# Designing a Helical Binder Against a DUF5594 Domain Protein

The target is a DUF5594 domain-containing protein from Burkholderiaceae, and the binder is a small helical protein of 93 residues. The site poses a mixed chemical problem. Greasy and aromatic side chains offer surfaces to bury, but among them lie amides, a histidine and loop backbone groups that need polar partners. A good binder must serve both. Structures and binding effects alike were computed with a model, not measured, so whether any of these designs really binds is unknown.

Target sequence: MNANDWQKFEDEFAIRIAERIGGLYHAQQVTVDVVRHESGHPSRVRIGAKSREGDTGFPYLLNVHLTWRERAIKELLANPDNFDAYLESLPGKMQRWMQERPIDFGSRTQREPLERLYLDHFDV

Starting binder sequence: SEEDDGGVTEEHLDFIENGLKSIEENLREMERKMDAGEPDKDPNFFMDMSQLQVKKIIEHLKRSKMKRAKKLLKEAEKLLKEIEEFKKKYLDQ

In silico complex, binder last:
């Protein structure tokens, strides 16, 4: 992936993913935004608690980085036709991700860097 | 400790208590918005997620013999009922 590919993904796709997910959270204490590519760190979508002491992301799948593999991003950039369907699939995917996760009682995890969910495809 | 208390510690109960308070605060805010005629765009997702999490909390609390865990269990069961009532009142339309 070159710098132009990362920027295109961020500006045309990741921002729309962040907007779709952000619209699912009703409380003002949740931030959903794009974290841009840096050396050694792929572009990703961050679901985070607001900067409020004691907010941990429990119980709503907060403090997570959605991180797609580079191959998935390249496939999307080459063929974006199903991206709108992918956006509409996100609420169901997030419910499944949360259902599969145990309750995280680790104080370090509750206050440390966001958990990373690695995603292989932009599929429905 | 005796029998691990089902893997439940005081630290777990602190996180559970804070989580239940957060869910309750969000439920009350959503009720206020629905009553004011200013509903959120997708209250189903948030209520379904809240319901799922409270059910997981209940399962976890049931493993403990601690007095505090039994108290929190009653609070969680009350909150689950309130979430179900919200879904019936506002989301069965």

On the target, one helix presents Pro91, Met94, Gln95, Met98 and Gln99. Leu24 ends another helix, beside Tyr25 and His26. Loops supply Phe58, Pro59, Tyr60, Ile103 and Phe105. The binder faces them with two helices, helix 1 and helix 2, and the loop between them. Each variant below was built on the best design so far.

## G19I/I23F/F45V

Our model estimated that G19I/I23F/F45V diminished binding, so the best design so far stood. The binder's Phe45, on helix 2, had packed against the target's Leu24, Pro91, Met94 and Gln95, while Ile23, on helix 1, covered its Pro59 and Tyr60. Gly19 only grazed the loop nearby. The variant had no reliable predicted pose, so its new contacts are unknown. Valine's smaller side chain may have filled the Phe45 pocket poorly, though the three swaps cannot be separated.

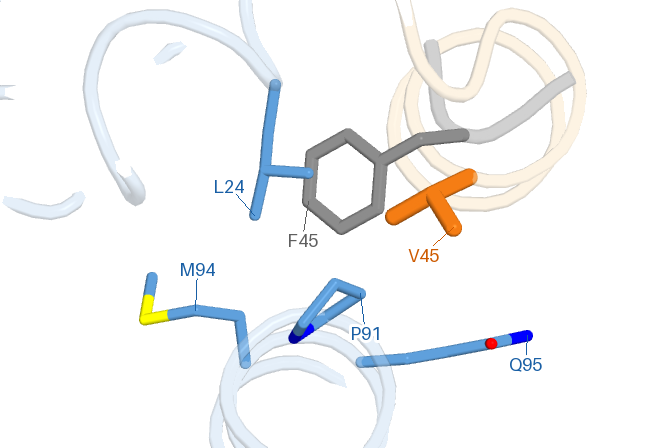
The F45V swap, with the old side chain in gray, the new one in orange and the target's Leu24, Pro91, Met94 and Gln95 in blue. The close-ups each come from a single predicted structure, whose polar contacts are dashed; a bond that most other predictions lack is treated as absent in the text.

## S50Y/Q53G

With S50Y/Q53G in place, the target was predicted to be engaged worse than by the best design so far, which was kept. On helix 2, the binder's Gln53 had packed on the target's Pro59 and Met98 and hydrogen-bonded to the backbone of Pro59. Ser50 made only slight contact with Tyr60. Glycine has no side chain to do Gln53's work, which is a plausible reason for the drop. The model could not place this variant dependably, so the effect of the new Tyr50 stayed unclear.

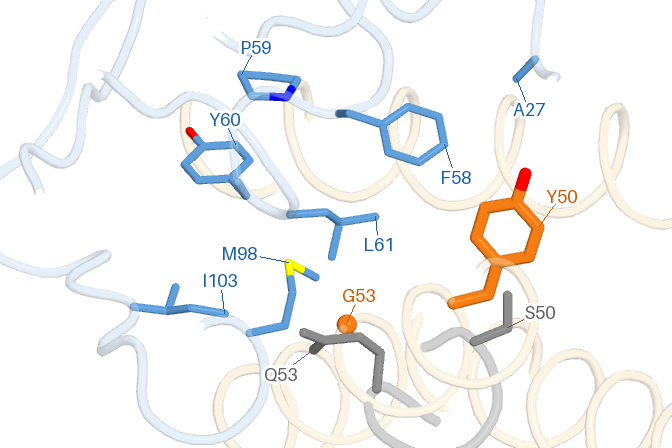
The S50Y and Q53G swaps near the target's Pro59, Tyr60 and Met98.

## M49F/Q53L/K56L

When M49F/Q53L/K56L was applied, contact with the target was expected to weaken, and the swaps were dropped. All three positions lie on helix 2. The binder's Met49 had packed on the target's Gln95 and Met98. Gln53 and Lys56 had both reached backbone groups, Gln53 at Pro59 and Lys56 at Met98 and Arg101. Leucine cannot form such side-chain hydrogen bonds, so lost polar pairing is a likely contributor. No trustworthy pose was available to show what replaced it.

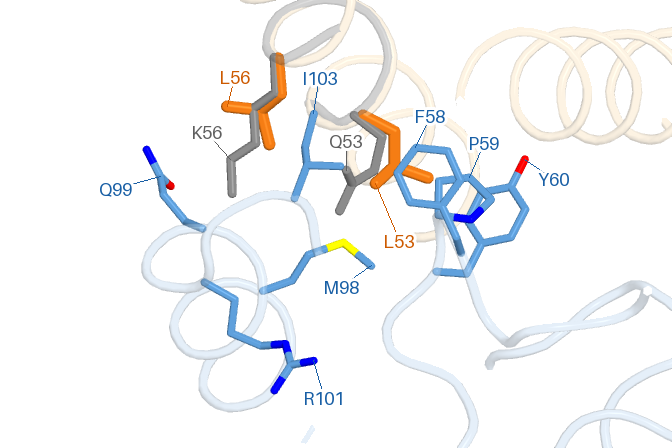
The Q53L and K56L swaps, laid onto the earlier design's pose, near the target's Pro59, Met98, Arg101 and Ile103.

## H12D/G19L

The predicted effect of H12D/G19L on binding, judged against the best design so far, was a reduction, and neither swap was kept. Both residues sit on helix 1. The binder's His12 had packed on the target's Phe105, and Gly19 had lightly touched Phe58 and Pro59. A charged aspartate is probably a poor neighbor for an aromatic ring, but the leucine may have mattered too. The variant's own contacts could not be predicted with confidence.

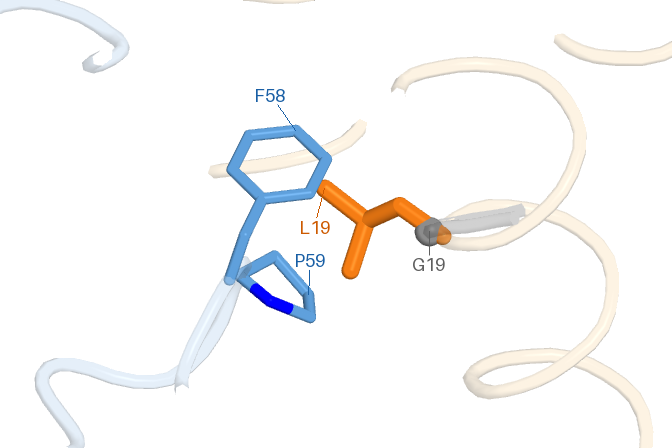
The G19L swap, laid onto the earlier design's pose, near the target's Phe58 and Pro59.

## F46Q/H60K

Our model estimated that F46Q/H60K diminished binding, leaving the best design so far in place. On helix 2, the binder's Phe46 had packed on the target's Tyr60, and His60 on its Phe105. Both swaps gave up an aromatic ring that had faced another ring, which may explain the loss. Without a dependable pose, there was no telling which swap did the harm.

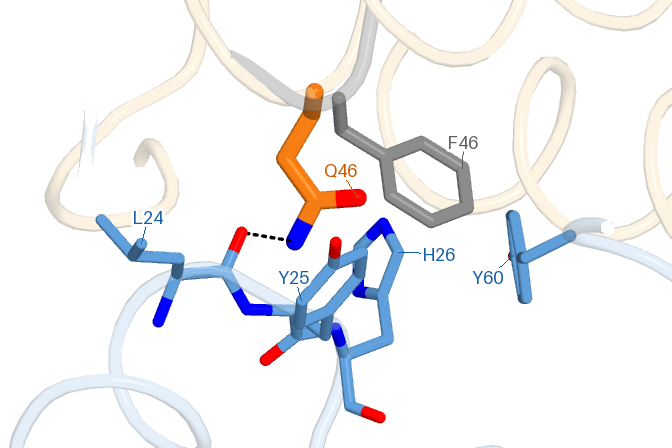
The F46Q swap near the target's Leu24, Tyr25, His26 and Tyr60.

## K41S/L52I

With K41S/L52I in place, the target was predicted to be engaged far better than by the previous best, and both swaps were carried forward. The binder's Lys41, in the loop, had made no steady contact; Ser41 lightly touched the target's Gly23, Leu24 and His26. On helix 2, Leu52 had packed on Met98 and Gln99, and Ile52 kept both while adding Gln95. Nearby, the binder's Phe45 gained Tyr25 and Asp48 gained Gln95. The branched isoleucine perhaps suited this surface better, but the serine arrived with it and may share the credit.

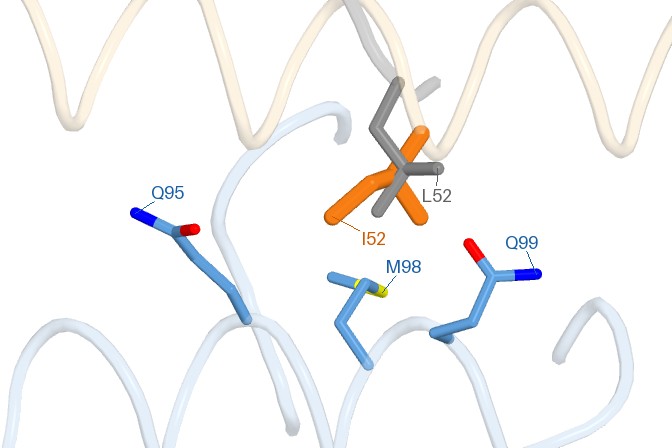
The L52I swap near the target's Gln95, Met98 and Gln99.

## S41P/Q53F

When S41P/Q53F was applied, contact with the target was expected to weaken greatly, and the best design so far was retained. The binder's Ser41 had brushed the target's Gly23, Leu24 and His26; Pro41 held no steady contact. Gln53 had packed on Pro59, and Phe53 packed there and on Met98 and Ile103 as well. Lys56 even gained a hydrogen bond to the backbone of Gln99, while His60 lost Ile103. These contacts do not account for so large a drop. More packing at one position did not bring a better prediction.

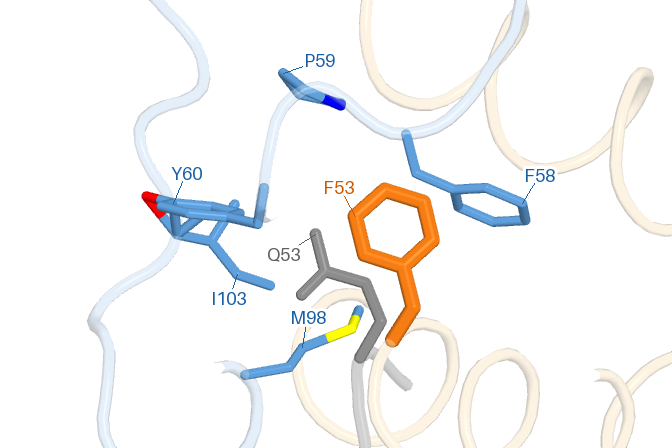
The Q53F swap near the target's Pro59, Met98 and Ile103.

## F45V/K56M/H60T

The predicted effect of F45V/K56M/H60T on binding, judged against the best design so far, was a large reduction, so nothing was carried forward. The three helix 2 residues had distinct jobs. The binder's Phe45 packed on the target's Leu24, Tyr25, Pro91 and Met94; Lys56 hydrogen-bonded to the backbone of Met98 and Arg101; His60 packed on Ile103 and Phe105. The replacements offer less bulk at 45 and no charged group at 56, both likely costs. The new arrangement could not be modelled reliably.

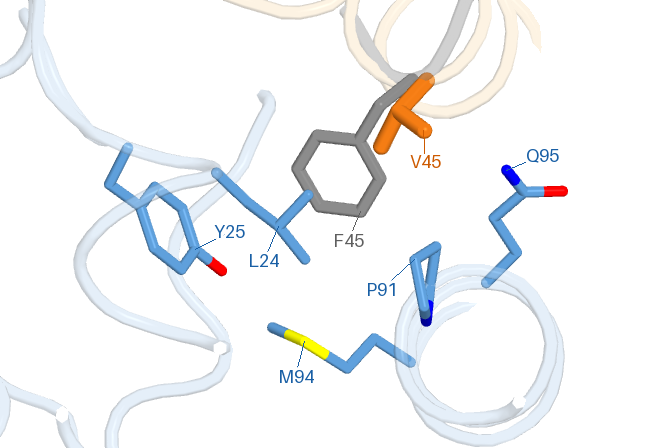
The F45V swap, laid onto the earlier design's pose, near the target's Leu24, Tyr25, Pro91 and Met94.

## I16Y/H60G

Our model estimated that I16Y/H60G sharply diminished binding, and the best design so far did not change. The binder's Ile16, on helix 1, and His60, on helix 2, had both packed on the target's Phe105, with His60 also meeting Ile103. Glycine removed one of those side chains entirely, a probable loss of packing. How Tyr16 sat could not be judged, because the pose was uncertain.

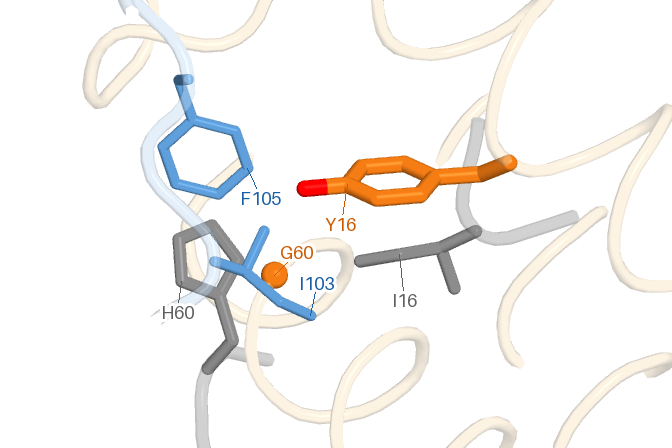
The I16Y and H60G swaps near the target's Ile103 and Phe105.

## I52L/Q53F/H60Y

With I52L/Q53F/H60Y in place, the target was predicted to be engaged far worse than by the best design so far, which survived. On helix 2, the binder's Ile52 had packed on the target's Gln95, Met98 and Gln99, Gln53 on Pro59, and His60 on Ile103 and Phe105. All three replacements are hydrophobic or aromatic, so a shortage of greasy surface is an unlikely cause. With no confident placement, the contacts cannot say more.

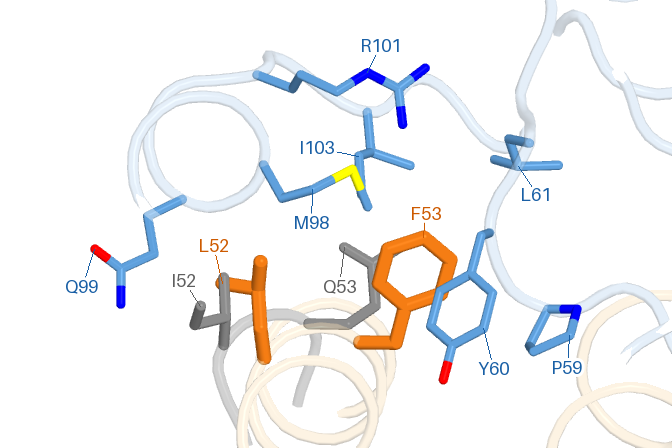
The I52L and Q53F swaps near the target's Pro59, Met98, Gln99 and Ile103.

## S41R/F46K/D48Y

When S41R/F46K/D48Y was applied, contact with the target was expected to weaken greatly, and all three swaps were discarded. The binder's Ser41, in the loop, had lightly touched the target near His26. On helix 2, Phe46 had packed on Gln28 and Tyr60, and Asp48 on Gln95. Two added positive charges and a bulky ring changed this edge considerably, and the long, charged side chains may have been hard to accommodate. The model gave no firm pose to test that idea.

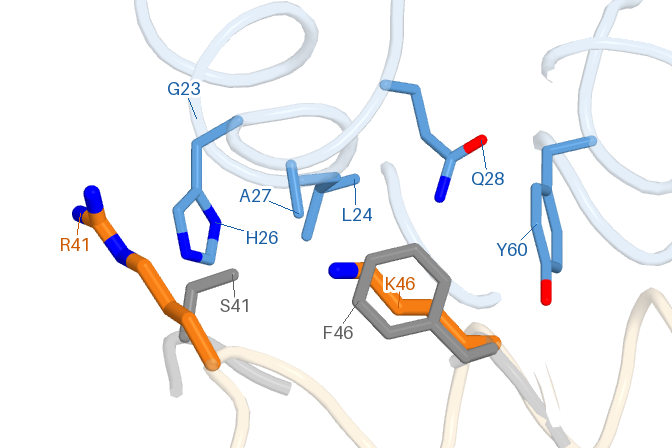
The S41R and F46K swaps, laid onto the earlier design's pose, near the target's Leu24, His26, Gln28 and Tyr60.

## I16T/I23Y

The predicted effect of I16T/I23Y on binding, judged against the best design so far, was a large reduction, and the isoleucines remained. Both lie on helix 1, where the binder's Ile16 had packed on the target's Phe105 and Ile23 on its Pro59. Threonine is smaller and more polar than isoleucine, so it probably covers Phe105 less well. The part played by Tyr23 is unresolved, since the pose was not dependable.

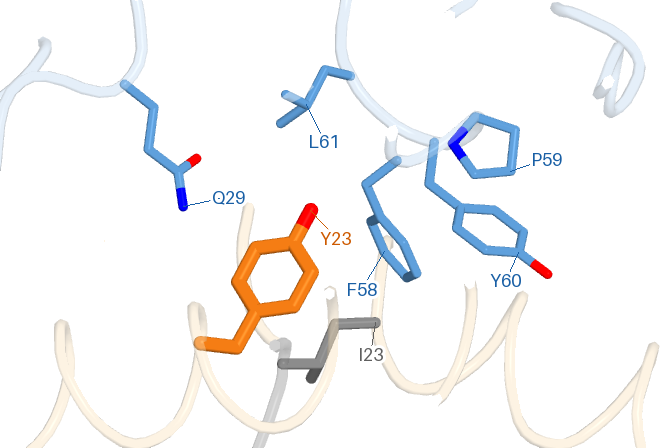
The I23Y swap near the target's Phe58, Pro59 and Tyr60.

## I16W/D42F

Our model estimated that I16W/D42F sharply diminished binding, so the best design so far was kept. The binder's Ile16 had packed on the target's Phe105, and Asp42, in the loop, had made slight contact with Leu24. Tryptophan is much larger than isoleucine and may not have fitted the same space, but D42F could equally be responsible. Neither new side chain was placed with confidence.

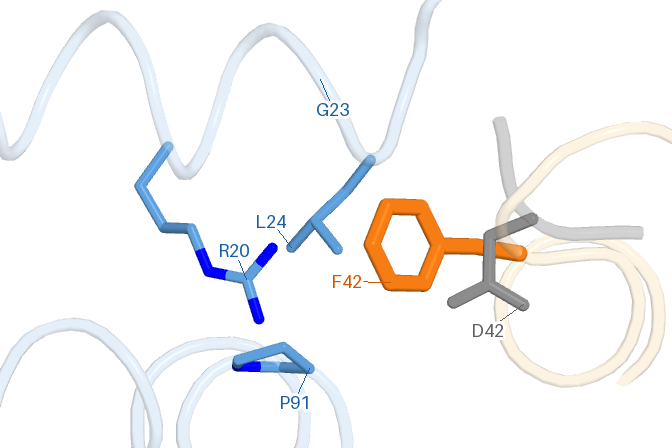
The D42F swap near the target's Arg20, Gly23, Leu24 and Pro91.

## N18E/F46Q

With N18E/F46Q in place, the target was predicted to be engaged better than by the previous best, and both swaps were carried forward. On helix 1, the binder's Asn18 had packed on the target's Arg108; Glu18 packed on Thr56 instead. On helix 2, Phe46 had packed on Gln28 and Tyr60, while Gln46 hydrogen-bonded to His26. The binder's Asn26 and Asp40 also gained hydrogen bonds to His26, though Ser50 lost one to Tyr60. Polar partners for His26 are a reasonable explanation. F46Q had fared poorly alongside H60K in an earlier background, so its value may depend on its surroundings.

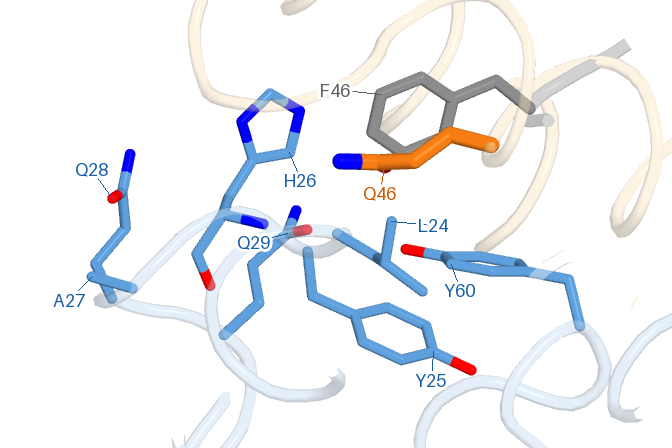
The F46Q swap near the target's His26, Gln28 and Tyr60.

## G19R/S22P/E29A

When G19R/S22P/E29A was applied, contact with the target was expected to weaken greatly, and the helix 1 swaps were rejected. The binder's Ser22 had hydrogen-bonded to the backbone of the target's Gly57, and Pro22 made no steady contact. Arg19 merely grazed Thr56, where Gly19 had grazed Pro59. Position 29 met nothing before or after. Elsewhere, Asn26 lost its hydrogen bond to His26, and Gln53 its bond to the backbone of Pro59. Proline cannot replace serine's hydroxyl, a likely part of the loss.

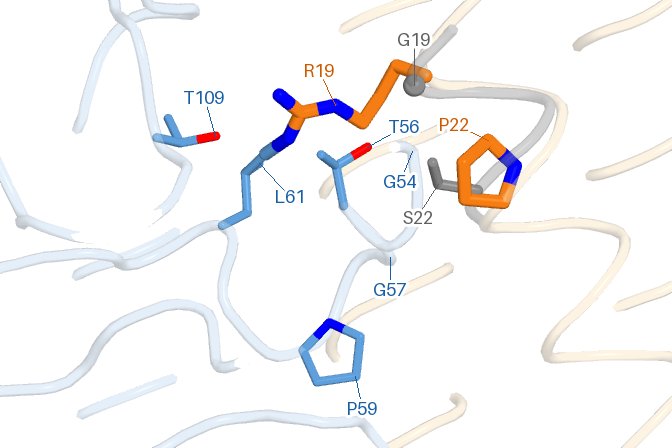
The G19R and S22P swaps near the target's Thr56, Gly57 and Pro59.

## H12Q/L20F/D48N

The predicted effect of H12Q/L20F/D48N on binding, judged against the previous best, was an improvement, and all three swaps were carried forward. On helix 1, the binder's Gln12 packed on the target's Phe105 just as His12 had, and position 20 touched nothing in either version. On helix 2, Asp48 had packed on Gln95; Asn48 kept that packing and added a hydrogen bond. A neutral amide may pair better with Gln95 than a charged acid does, though the swaps were not tested apart.

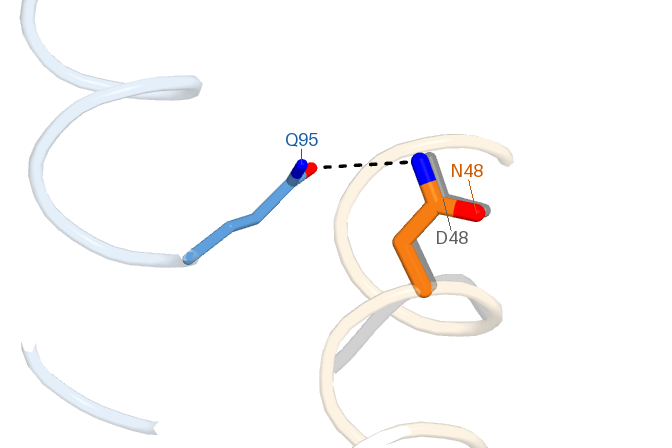
The D48N swap near the target's Gln95.

## Q46H/S50N

Our model estimated that Q46H/S50N diminished binding, so Gln46 and Ser50 stayed. Both swaps, on helix 2, gained something locally: the binder's His46 hydrogen-bonded to the backbone of the target's Leu24, and Asn50 packed on Tyr60. Yet Asn26 lost its packing on Tyr60, Ser41 on Tyr25 and Met49 on Met94. Those losses may have outweighed the gains.

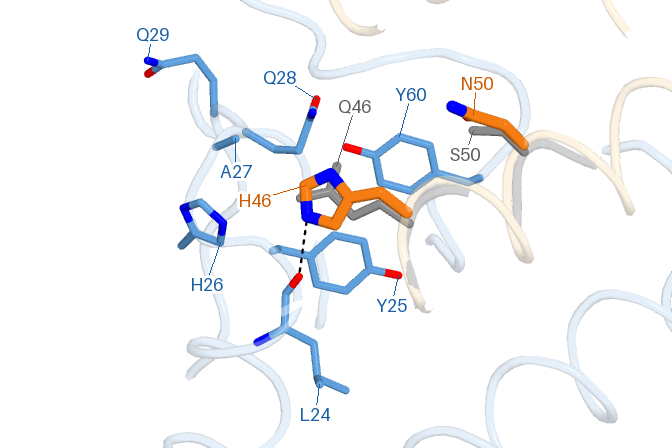
The Q46H and S50N swaps near the target's Leu24, His26 and Tyr60.

## F15W/K33L/Q53R

With F15W/K33L/Q53R in place, the target was predicted to be engaged worse than by the best design so far, which again stood. On helix 1, the binder's Trp15 still packed on the target's Phe105, and Leu33 touched His26 as lightly as Lys33 had. On helix 2, Arg53 moved its hydrogen bond from the backbone of Pro59 to that of Thr56. Ile23 also lost Pro59, and Met49 lost Met94. The longer, charged arginine may have disturbed the fit around Pro59.

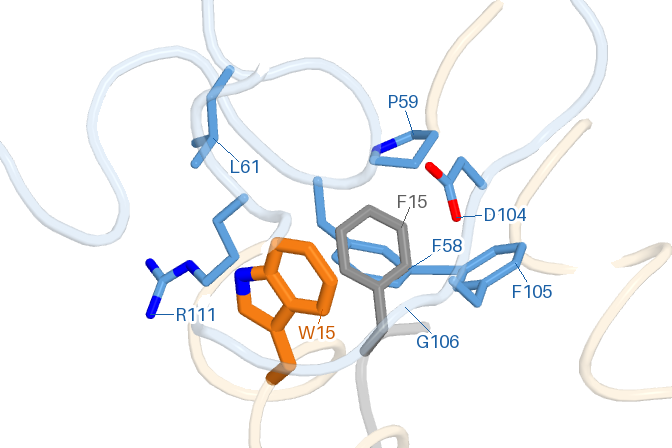
The F15W swap near the target's Phe58, Pro59 and Phe105.

## The best design overall

The overall best was the H12Q/L20F/D48N variant, which also carried K41S/L52I and N18E/F46Q. It was predicted to bind far better than the starting design.

Final binder sequence: SEEDDGGVTEEQLDFIEEGFKSIEENLREMERKMDAGEPDSDPNFQMNMSQIQVKKIIEHLKRSKMKRAKKLLKEAEKLLKEIEEFKKKYLDQ

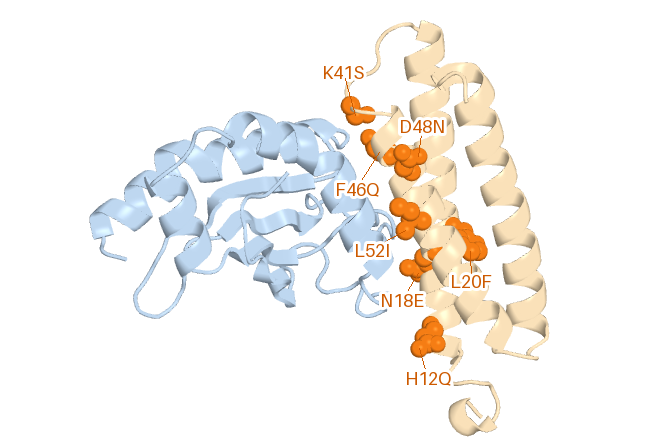
The whole final complex, with the target in pale blue, the binder in pale orange and the side chains that differ from the start as orange spheres.

## What this target wants from a binder

The predictions favor a hydrophobic core with polar contacts around it. On helix 2, Phe45 fills the space around the target's Leu24, Tyr25, Pro91 and Met94, and both variants with valine there fared worse. Met49 and Ile52 cover Met94, Gln95, Met98 and Gln99. On helix 1, Phe15 and Ile16 pack on Phe105, while Ile23 covers Pro59 and Tyr60. Tyrosine, threonine and tryptophan at 16 all came with large predicted losses, so isoleucine looks like the safe choice, although each had a companion swap.

Polar positions deserve equal care. Gln53 serves the backbone of Pro59, and glycine, leucine, phenylalanine and arginine there all appeared in weaker variants. Lys56 reaches the backbone of Met98 and Arg101, work that leucine and methionine cannot do. Asn48 suits Gln95, and Asn26 and Asp40 can hydrogen-bond to His26. Gln46 is favored in the final setting, but its record is mixed. At position 12, glutamine kept the packing on Phe105, whereas aspartate appeared in a weaker variant.

The predictions advise against trading these polar side chains for greasy ones, putting proline at 22 or 41, or replacing His60, which packs on Ile103 and Phe105. Adding bulk at Gly19 also never helped. Most of these swaps were tested in company, so they are sound starting assumptions, not isolated effects. Testing them singly would be the natural next step.